# A minibinder on the helical face of a CBS domain protein

The surface covered by this binder was a largely hydrophobic, helical face of a CBS domain-containing protein from the Sulfolobaceae, with charged residues along one edge. The binder was an 88-residue chain of three helices. All structures and outcomes here came from computation, so every statement about binding is a prediction and none is a measurement.

Target sequence: MIVSQLITKKPVIASKDISIREAAKIMKKEEVGSLVIVDKDYKAIGIVTERDLLYAIADEIPLDKPVSEIMSQNPVTIEENSDISEAVALMTSREIRHLIVVDHDGKVKGVISIRDVARAVGAIALDLAFW

Starting binder sequence: PSKKARAVARLQRQSDETIAKVRRAHRRGDRAATGANIDRLMALLTRLSSKLLEPDPEDDPAEIDRAFDQLLKYLSSVIQEVKEKKAQ

The two are predicted to dock like this:
């Protein structure tokens, strides 16, 4: 099973210059747990998660500040044709819960969460039962 | 422990129990029981991951990180077992 098969919808992306408040509004509107921050070439330069928003509020960071102040920079990416086992290995070794899926040119194709991976592993285990 | 921490612990116990049931049913060739427990495992792991991803101001980050590590270990071992099975 390759990681592109886990992508359930178009990636939700934004510029680094939007505010923390605007990032939260986008994530609410699009019903996503993470927001990919991209450059003009659609390459990932950051990721913001619900956990990042929670910590920003707890640290009393003004919500009108740019999202780039709270985002995880140099986010971990995975090539779209990679095996799901590589996704699990990256999440484990890098201690992360979201992976940005990219094409050969590094352009964002989607985001997969540990929830997407767990669902896919359940399907793999079912395949074992029919084997 | 917080309400979330109790829910996570319950889901982990249920996942451990269900993985054991999958393995036992598979070893004895019981395809119906294997399939039923895989469906249950799928639901449990999805709920566990969703619960862990929900931010909660009462979260202890170290406890949440350990729970994610355990979840990833479950996922890795299932993937490895499937790959070994197909290689036979």
């Amino acid at each position: 099973m390759i990681v592109s098969q886990l992508i359930t919808k178009k990636p939700v992306i934004a510029s680094k210059d939007i505010s923390i408040r605007e990032a939260a509004k986008i994530m609410k509107k699009e019903e996503v747990g993470s927001l990919v921050i991209v450059d003009k070439d659609y390459k990932a330069i950051g990721i913001v998660t619900e956990r990042d928003l929670l910590y920003a509020i707890a640290d009393e960071i003004p919500l009108d500040k740019p999202v780039s102040e709270i985002m995880s920079q140099n986010p971990v990416t995975i090539e779209e044709n990679s095996d799901i086992s590589e996704a699990v290995a990256l999440m484990t070794s890098r201690e992360i819960r979201h992976l940005i899926v990219v094409d050969h040119d590094g352009k964002v194709k989607g985001v997969i969460s540990i929830r997407d991976v767990a669902r896919a592993v359940g399907a793999i285990a079912l395949d074992l039962a029919f084997w | 422990p917080s309400k979330k921490a109790r829910a996570v612990a319950r889901l982990q116990r249920q996942s451990d129990e269900t993985i054991a049931k999958v393995r036992r049913a598979h070893r004895r060739g019981d395809r119906a029981a294997t399939g039923a427990n895989i469906d249950r495992l799928m639901a449990l792991l999805t709920r566990l991951s969703s619960k862990l991803l929900e931010p909660d101001p009462e979260d202890d980050p170290a406890e949440i990180d350990r729970a994610f590590d355990q979840l990833l270990k479950y996922l890795s071992s299932v993937i490895q077992e499937v790959k070994e099975k197909k290689a036979q």

In the starting model, the binder's second and third helices lay along the target helix running from Ile114 to Phe130. The third also reached target Ser85, Val88, Met91, Thr92 and Arg97, while the loop before it rested beside target Glu50 and Leu54. Each variant was made from, and compared with, the best design up to that point, called the current lead.

## 1. D65G and F68Y

The swaps D65G and F68Y together were predicted to be strongly deleterious. In the third helix, binder Asp65 had formed salt bridges with target Arg51 and Arg97, and binder Phe68 had rested against target Arg97 and Ile114. The variant could not be placed confidently on the target. Glycine removes the charge and weakens helices, while tyrosine adds a hydroxyl that is costly to bury, so either might have been responsible.

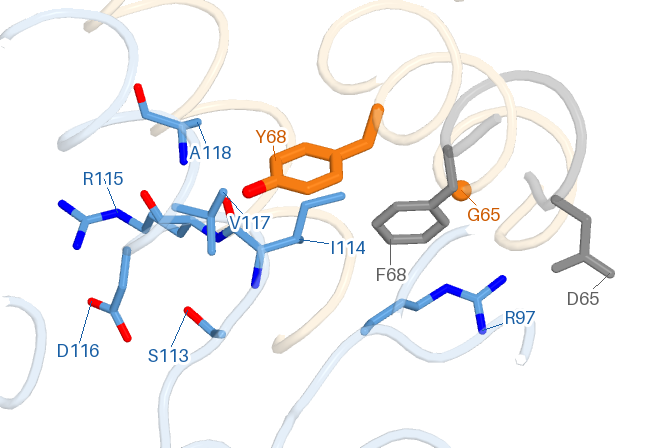
F68Y and D65G near target Arg97 and residues Ser113 to Ala118, overlaid on the earlier pose, with old side chains gray, new ones orange and target residues blue. Here and below, any dashes link polar atoms that lie close in one sampled model; the text counts only contacts that most of the models share.

## 2. P61W

With P61W, the variant ranked far worse. Binder Pro61, at the start of the third helix, had only grazed target Arg51 and Tyr55, and with tryptophan no reliable binding position emerged. The large indole ring may have been hard to accommodate at this edge. The starting design remained the current lead.

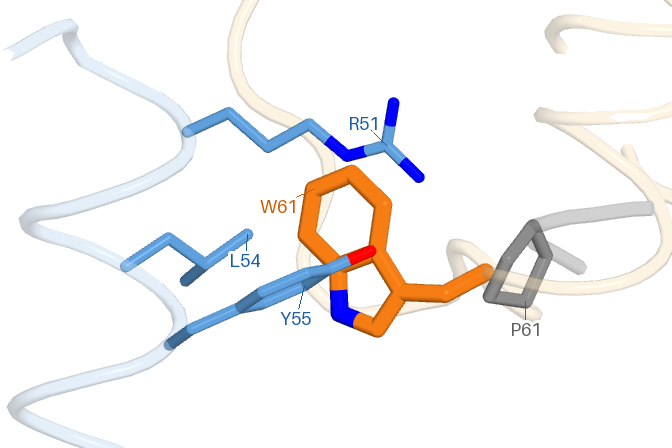
P61W overlaid on the earlier pose, beside target Arg51, Leu54 and Tyr55.

## 3. P61K and I79L

Combining P61K with I79L gave a better predicted binder, which became the current lead. Binder Lys61 had no lasting target contact, and Leu79, in the third helix, kept isoleucine's partners, target Ser85, Val88 and Val121. Elsewhere, binder Asp59 gained a salt bridge with target Arg51, although binder Lys4 also approached that like charge. Leucine favors helices and may have fitted the patch better, but neither swap was tested alone.

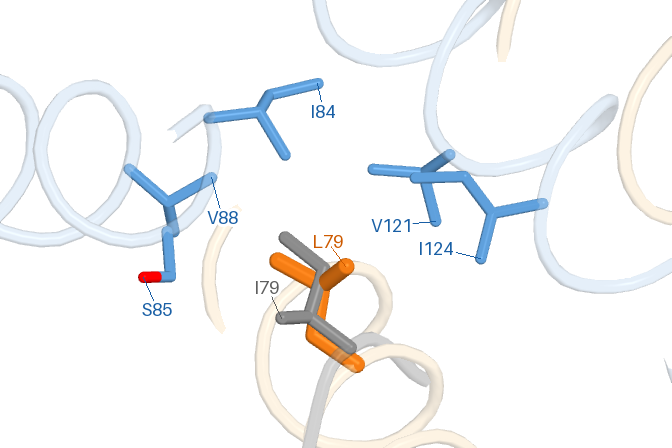
I79L among target Ile84, Ser85, Val88, Val121 and Ile124.

## 4. D59M and Q88M

The pair D59M and Q88M ranked much worse. Uncharged methionine at binder loop position 59 gave up the salt bridge with target Arg51 and found no steady replacement. Binder residue 88, at the chain's end, had no consistent target contact before or after. The lost charge pairing may have contributed, though the two effects could not be separated.

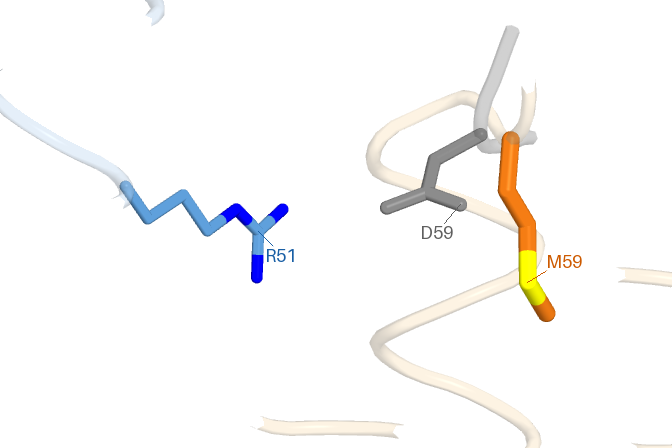
D59M beside target Arg51.

## 5. L79F and K85F

Introducing L79F and K85F produced a far poorer predicted binder. Binder Phe79 retained target Ser85, Val88 and Val121 and also reached Ile84. Further along the helix, binder Lys85 had lacked a steady partner in the current lead, and Phe85 merely brushed target Leu128. A hydrogen bond from binder Arg31 to the target Trp131 backbone disappeared. The rigid ring at 79 may have been too bulky, but the second phenylalanine could also have mattered.

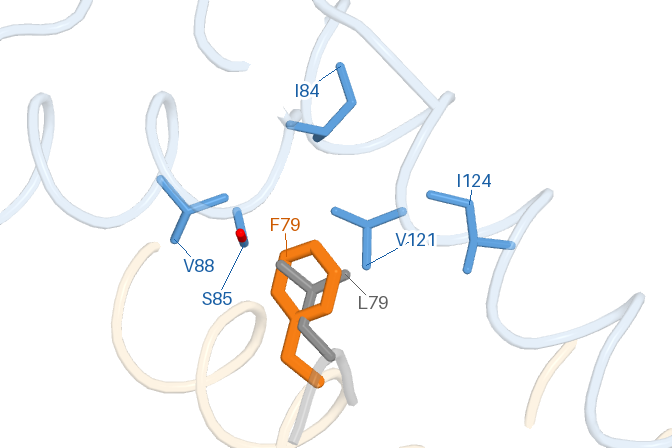
L79F with target Ile84, Ser85, Val88, Val121 and Ile124.

## 6. D65T and L75Q

D65T with L75Q was predicted to be highly deleterious. Binder Asp65 had paired with target Arg97, and binder Leu75, midway along the third helix, had lain on target Ala118 and Val121. The variant's placement was uncertain. Threonine cannot form a salt bridge, and glutamine brings a polar amide to a nonpolar surface, so both swaps were plausible causes.

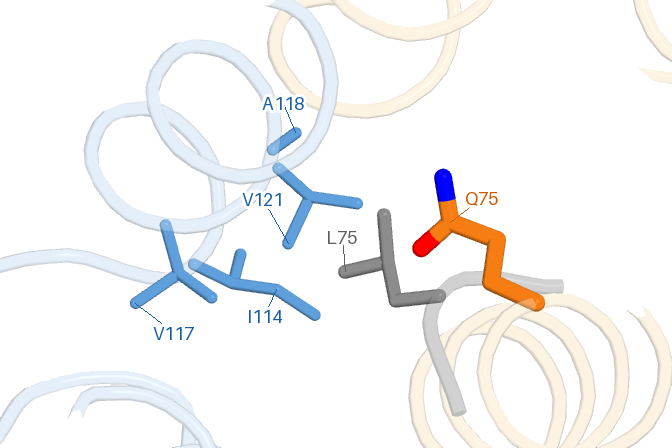
L75Q overlaid on the earlier pose, with target Ile114, Val117, Ala118 and Val121.

## 7. P57A and L75M

The variant carrying P57A and L75M ranked far below the current lead. In the binder loop, alanine at 57 skimmed target Leu54 as proline had. Binder Met75 kept target Ala118 and Val121 and added Val88, Ile114 and Val117. Binder Glu81 gained target Leu128, while binder Arg31 lost its hydrogen bond. These contacts did not explain the drop, although greater flexibility in the loop or the side chain might have carried a cost.

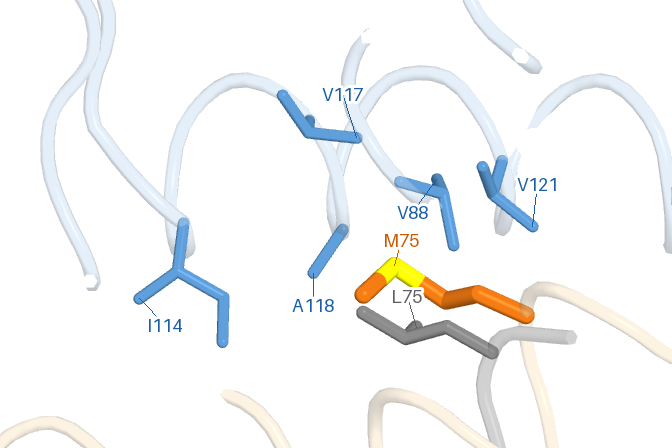
L75M among target Val88, Ile114, Val117, Ala118 and Val121.

## 8. S49A

On its own, S49A was predicted to be beneficial, and it was carried forward. Binder residue 49, in the second helix, sat against target Ile114 and Arg115 both before and after the swap. Alanine lacks serine's hydroxyl and favors helical structure, so it probably suited close packing against the isoleucine and the carbon chain of the arginine.

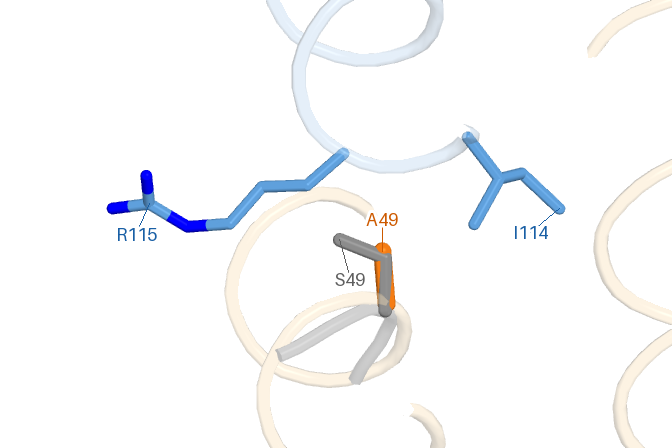
S49A against target Ile114 and Arg115.

## 9. P55D

A much poorer predicted binder resulted from P55D. Binder Pro55, in the loop between the second and third helices, had nestled against target Glu50, Arg51 and Leu54. Aspartate lost that packing and put a negative charge near Glu50. Target Arg51 also parted from binder Lys4, Asp59 and the Leu52 backbone, which had accepted a hydrogen bond from it. Losing proline's compact, rigid ring probably disturbed the loop, with repulsion perhaps adding to the cost.

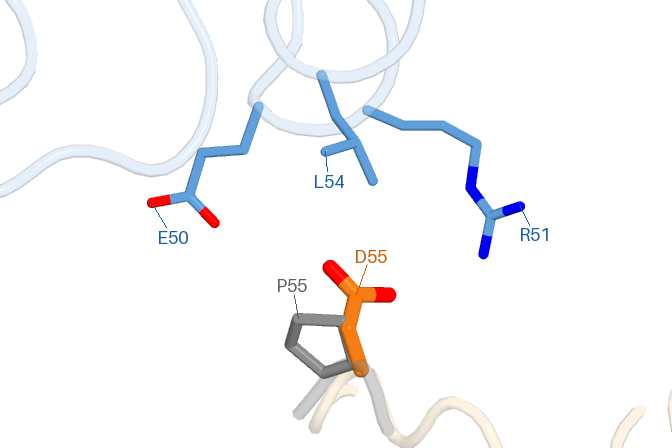
P55D beside target Glu50, Arg51 and Leu54.

## 10. L79Q

The single swap L79Q ranked worse. Binder Gln79 still touched target Ser85, Val88 and Val121, although the hydrogen bond from binder Arg31 to target Trp131 was lost. With the same neighbors at 79, the likely difference was chemical: an amide gives up favorable contact with water when it lies against valines, whereas leucine benefits from burial.

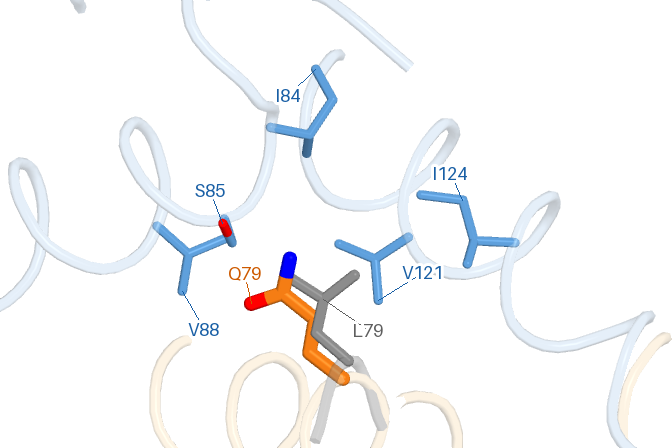
L79Q among target Ile84, Ser85, Val88, Val121 and Ile124.

## 11. P55L and S76P

Together, P55L and S76P were predicted to be severely deleterious. Binder Pro55 had fitted against target Glu50, Arg51 and Leu54, while binder Ser76 had only lightly touched target Val88. No dependable arrangement of the complex was found. Leucine may have loosened the loop, but proline in the middle of the third helix would break a backbone hydrogen bond and could have been enough by itself.

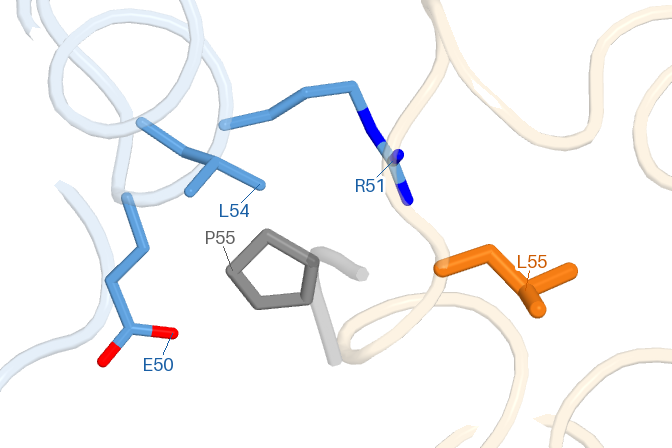
P55L overlaid on the earlier pose, near target Glu50, Arg51 and Leu54.

## 12. D39M

D39M was predicted to be neutral and was not retained. Binder Asp39, in the second helix, had scarcely reached target Leu126, whereas methionine packed against it. Meanwhile, binder Met42 lost target Val121 and binder Lys85 lost target Leu128. The new hydrophobic contact may simply have been offset by these losses.

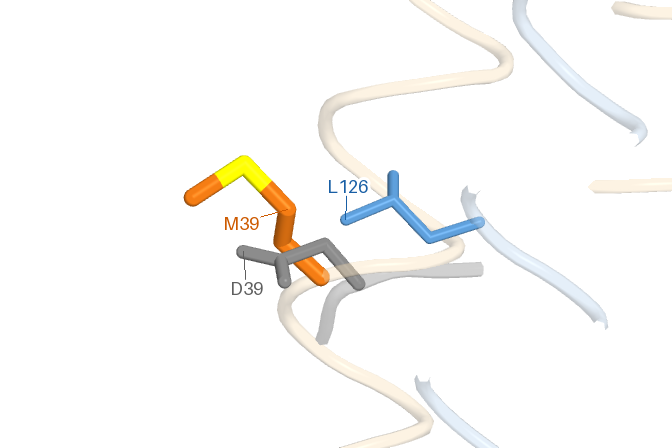
D39M next to target Leu126.

## 13. S50P and L72I

The combination of S50P and L72I ranked far worse. Binder Ser50 had hydrogen bonded to target Arg115, and binder Leu72 had lain against target Met91, Thr92 and Ile114. The model did not settle confidently on a complex. Proline removes the hydroxyl and could distort the second helix, while isoleucine branches closer to the backbone than leucine and might fit differently. The blame could not be divided between them.

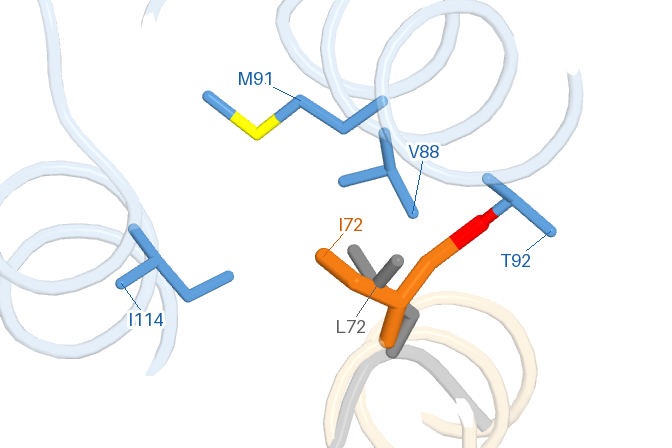
L72I with target Val88, Met91, Thr92 and Ile114.

## 14. P55H

Making P55H alone yielded a far poorer predicted binder. Binder His55 still met target Glu50 and Arg51 but no longer reached Leu54, and target Arg51 drew away from binder Lys4 and the Leu52 backbone. Histidine carries no negative charge, so repulsion could not account for both this result and P55D. A need for proline's shape and backbone restraint was consistent with every swap at this position.

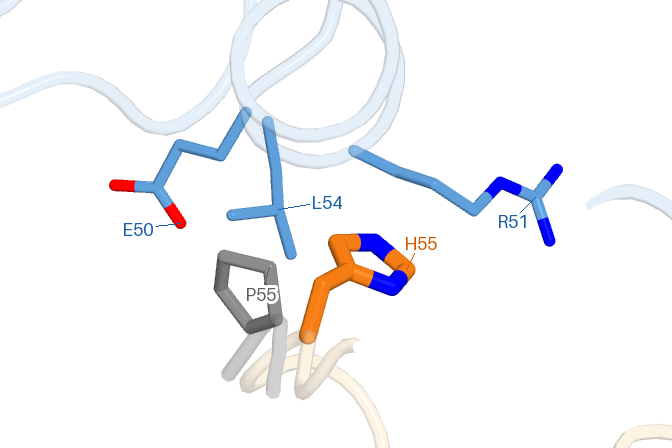
P55H beside target Glu50, Arg51 and Leu54.

## 15. S50N and L79F

S50N paired with L79F ranked much worse than the current lead. Binder Asn50 touched target Arg115 without serine's hydrogen bond. Binder Phe79 kept target Ser85 and Val88 and reached Ile84 and Ile124, but left Val121, and the binder Arg31 hydrogen bond was again absent. Both variants containing Phe79 had now fared badly, suggesting a size limit, although each carried another swap.

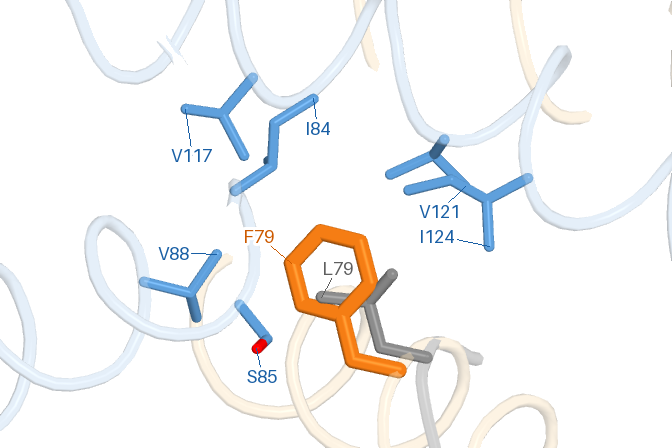
L79F among target Ile84, Ser85, Val88, Val117, Val121 and Ile124.

## 16. H26Q and V78I

With H26Q and V78I, the variant ranked better and became the current lead. Binder residue 26, in the first helix, had no steady target contact in either form. Binder Ile78 extended valine's contact with target Val121 to include Ala125, and binder Thr34 gained target Ala129. Isoleucine's extra carbon may have filled a small gap, though Gln26 could have helped indirectly. The bond from binder Arg31 to target Trp131 vanished here too, so its loss was a weak explanation for earlier declines.

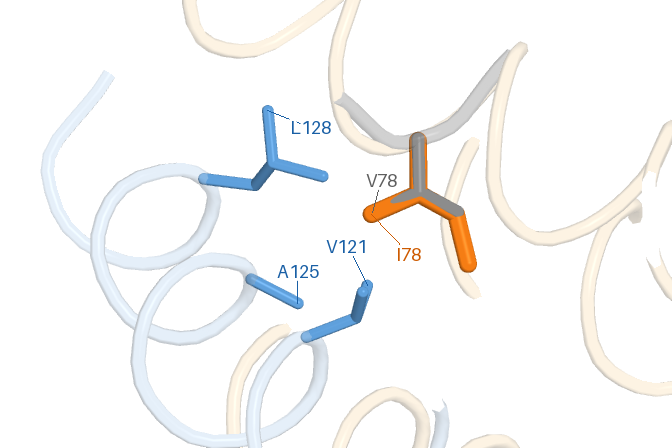
V78I with target Val121, Ala125 and Leu128.

## 17. I19L and K61P

The swaps I19L and K61P left the ranking essentially unchanged and were not kept. Binder residue 19, in the first helix, still had no regular target partner. Binder Lys61 had also lacked one, and the restored proline just brushed target Tyr55. Target Arg51 lost its associations with binder Lys4, Leu52 and Asp59. The Asp59 salt bridge therefore seemed dispensable here, which cautioned against blaming it alone for the result of variant 4.

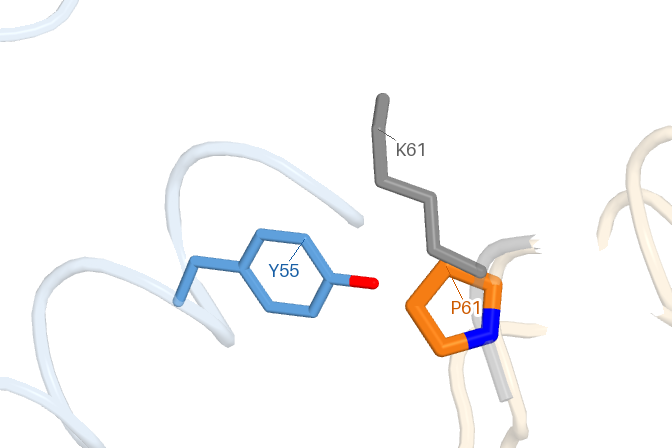
K61P near target Tyr55.

## 18. T34I and K61P

T34I with K61P was likewise predicted to be neutral, leaving the current lead in place. Binder Ile34, in the second helix, rested on target Ala129 as threonine had. Binder Pro61 again grazed target Tyr55, and binder Thr46 lost contact with target Arg115. Two neutral variants with proline restored hinted that Leu79 had mattered more than Lys61 in variant 3, though neither isolated the effect.

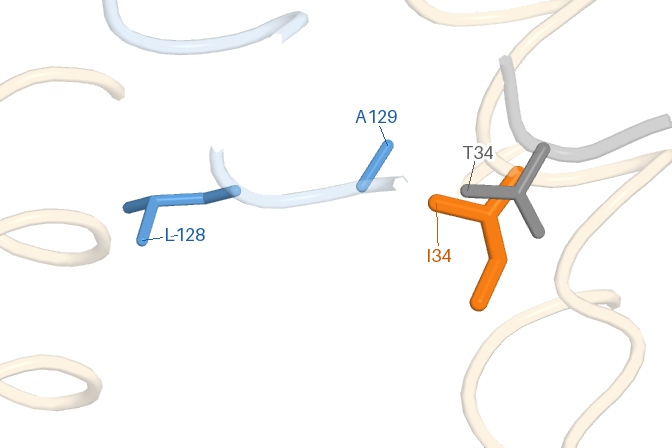
T34I beside target Leu128 and Ala129.

## 19. T46W and L72P

For T46W and L72P together, the predicted effect was strongly deleterious. Binder Trp46, in the second helix, added target Arg119 to threonine's contact with Arg115, and binder Arg31 regained its bond to the target Trp131 backbone. However, binder Pro72 kept only target Thr92, losing Met91 and Ile114. Lost hydrophobic packing and a strained third helix offered a likely explanation, though the bulky tryptophan may have contributed.

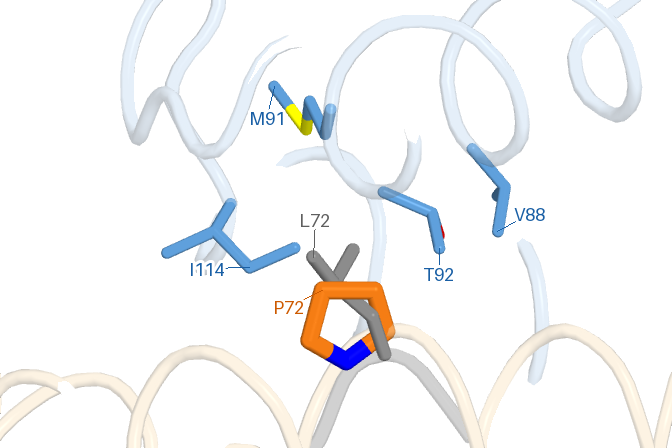
L72P with target Val88, Met91, Thr92 and Ile114.

## The resulting design

The best design overall was variant 16, which carried H26Q, S49A, P61K, V78I and I79L. It was a far better predicted binder than the starting design, and its interface was modeled with confidence.

Final binder sequence: PSKKARAVARLQRQSDETIAKVRRAQRRGDRAATGANIDRLMALLTRLASKLLEPDPEDDKAEIDRAFDQLLKYLSSILQEVKEKKAQ

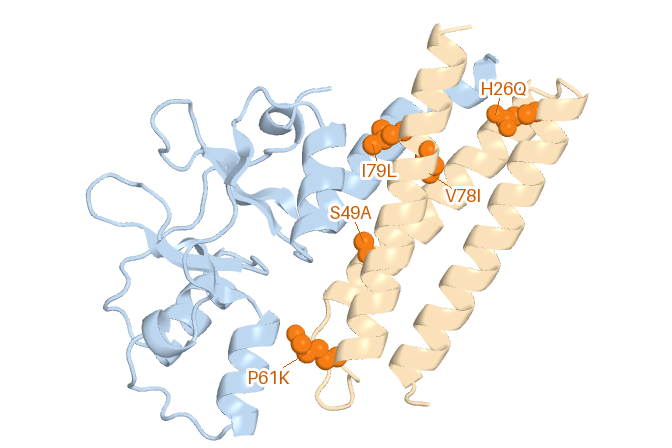
The final complex, with the target pale blue, the binder pale orange and side chains that differ from the start shown as orange spheres.

## What this target wanted from a binder

The predictions favored a continuous nonpolar face along the target helix from Ile114 to Ala129. In the binder's third helix, Phe68, Leu71 and Leu72 covered target Ile114, while Leu75, Ile78 and Leu79 gathered around target Val121, and Val82 met target Ile124 and Leu128. The second helix supplied Ile38, Met42 and Leu53. Of these, positions 38, 42, 53, 71 and 82 were never varied, so their roles rested on modeled contacts alone.

Single swaps gave the clearest guidance, favoring alanine over serine at binder position 49, proline in the loop at 55, and leucine over polar glutamine at 79. Paired swaps gave more tentative support to isoleucine at 78, leucine at 72 and 75, Asp65 opposite target Arg97, and Ser50 as a hydrogen bond partner for target Arg115.

The predictions argued against tryptophan at binder position 61 and, less directly, against phenylalanine at 79 and prolines within the contacting helices. Added hydrophobicity at 34 or 39 brought no evident gain. Overall, they favored small adjustments of aliphatic side chains on intact helices, where fit appeared to matter more than reaching additional target residues.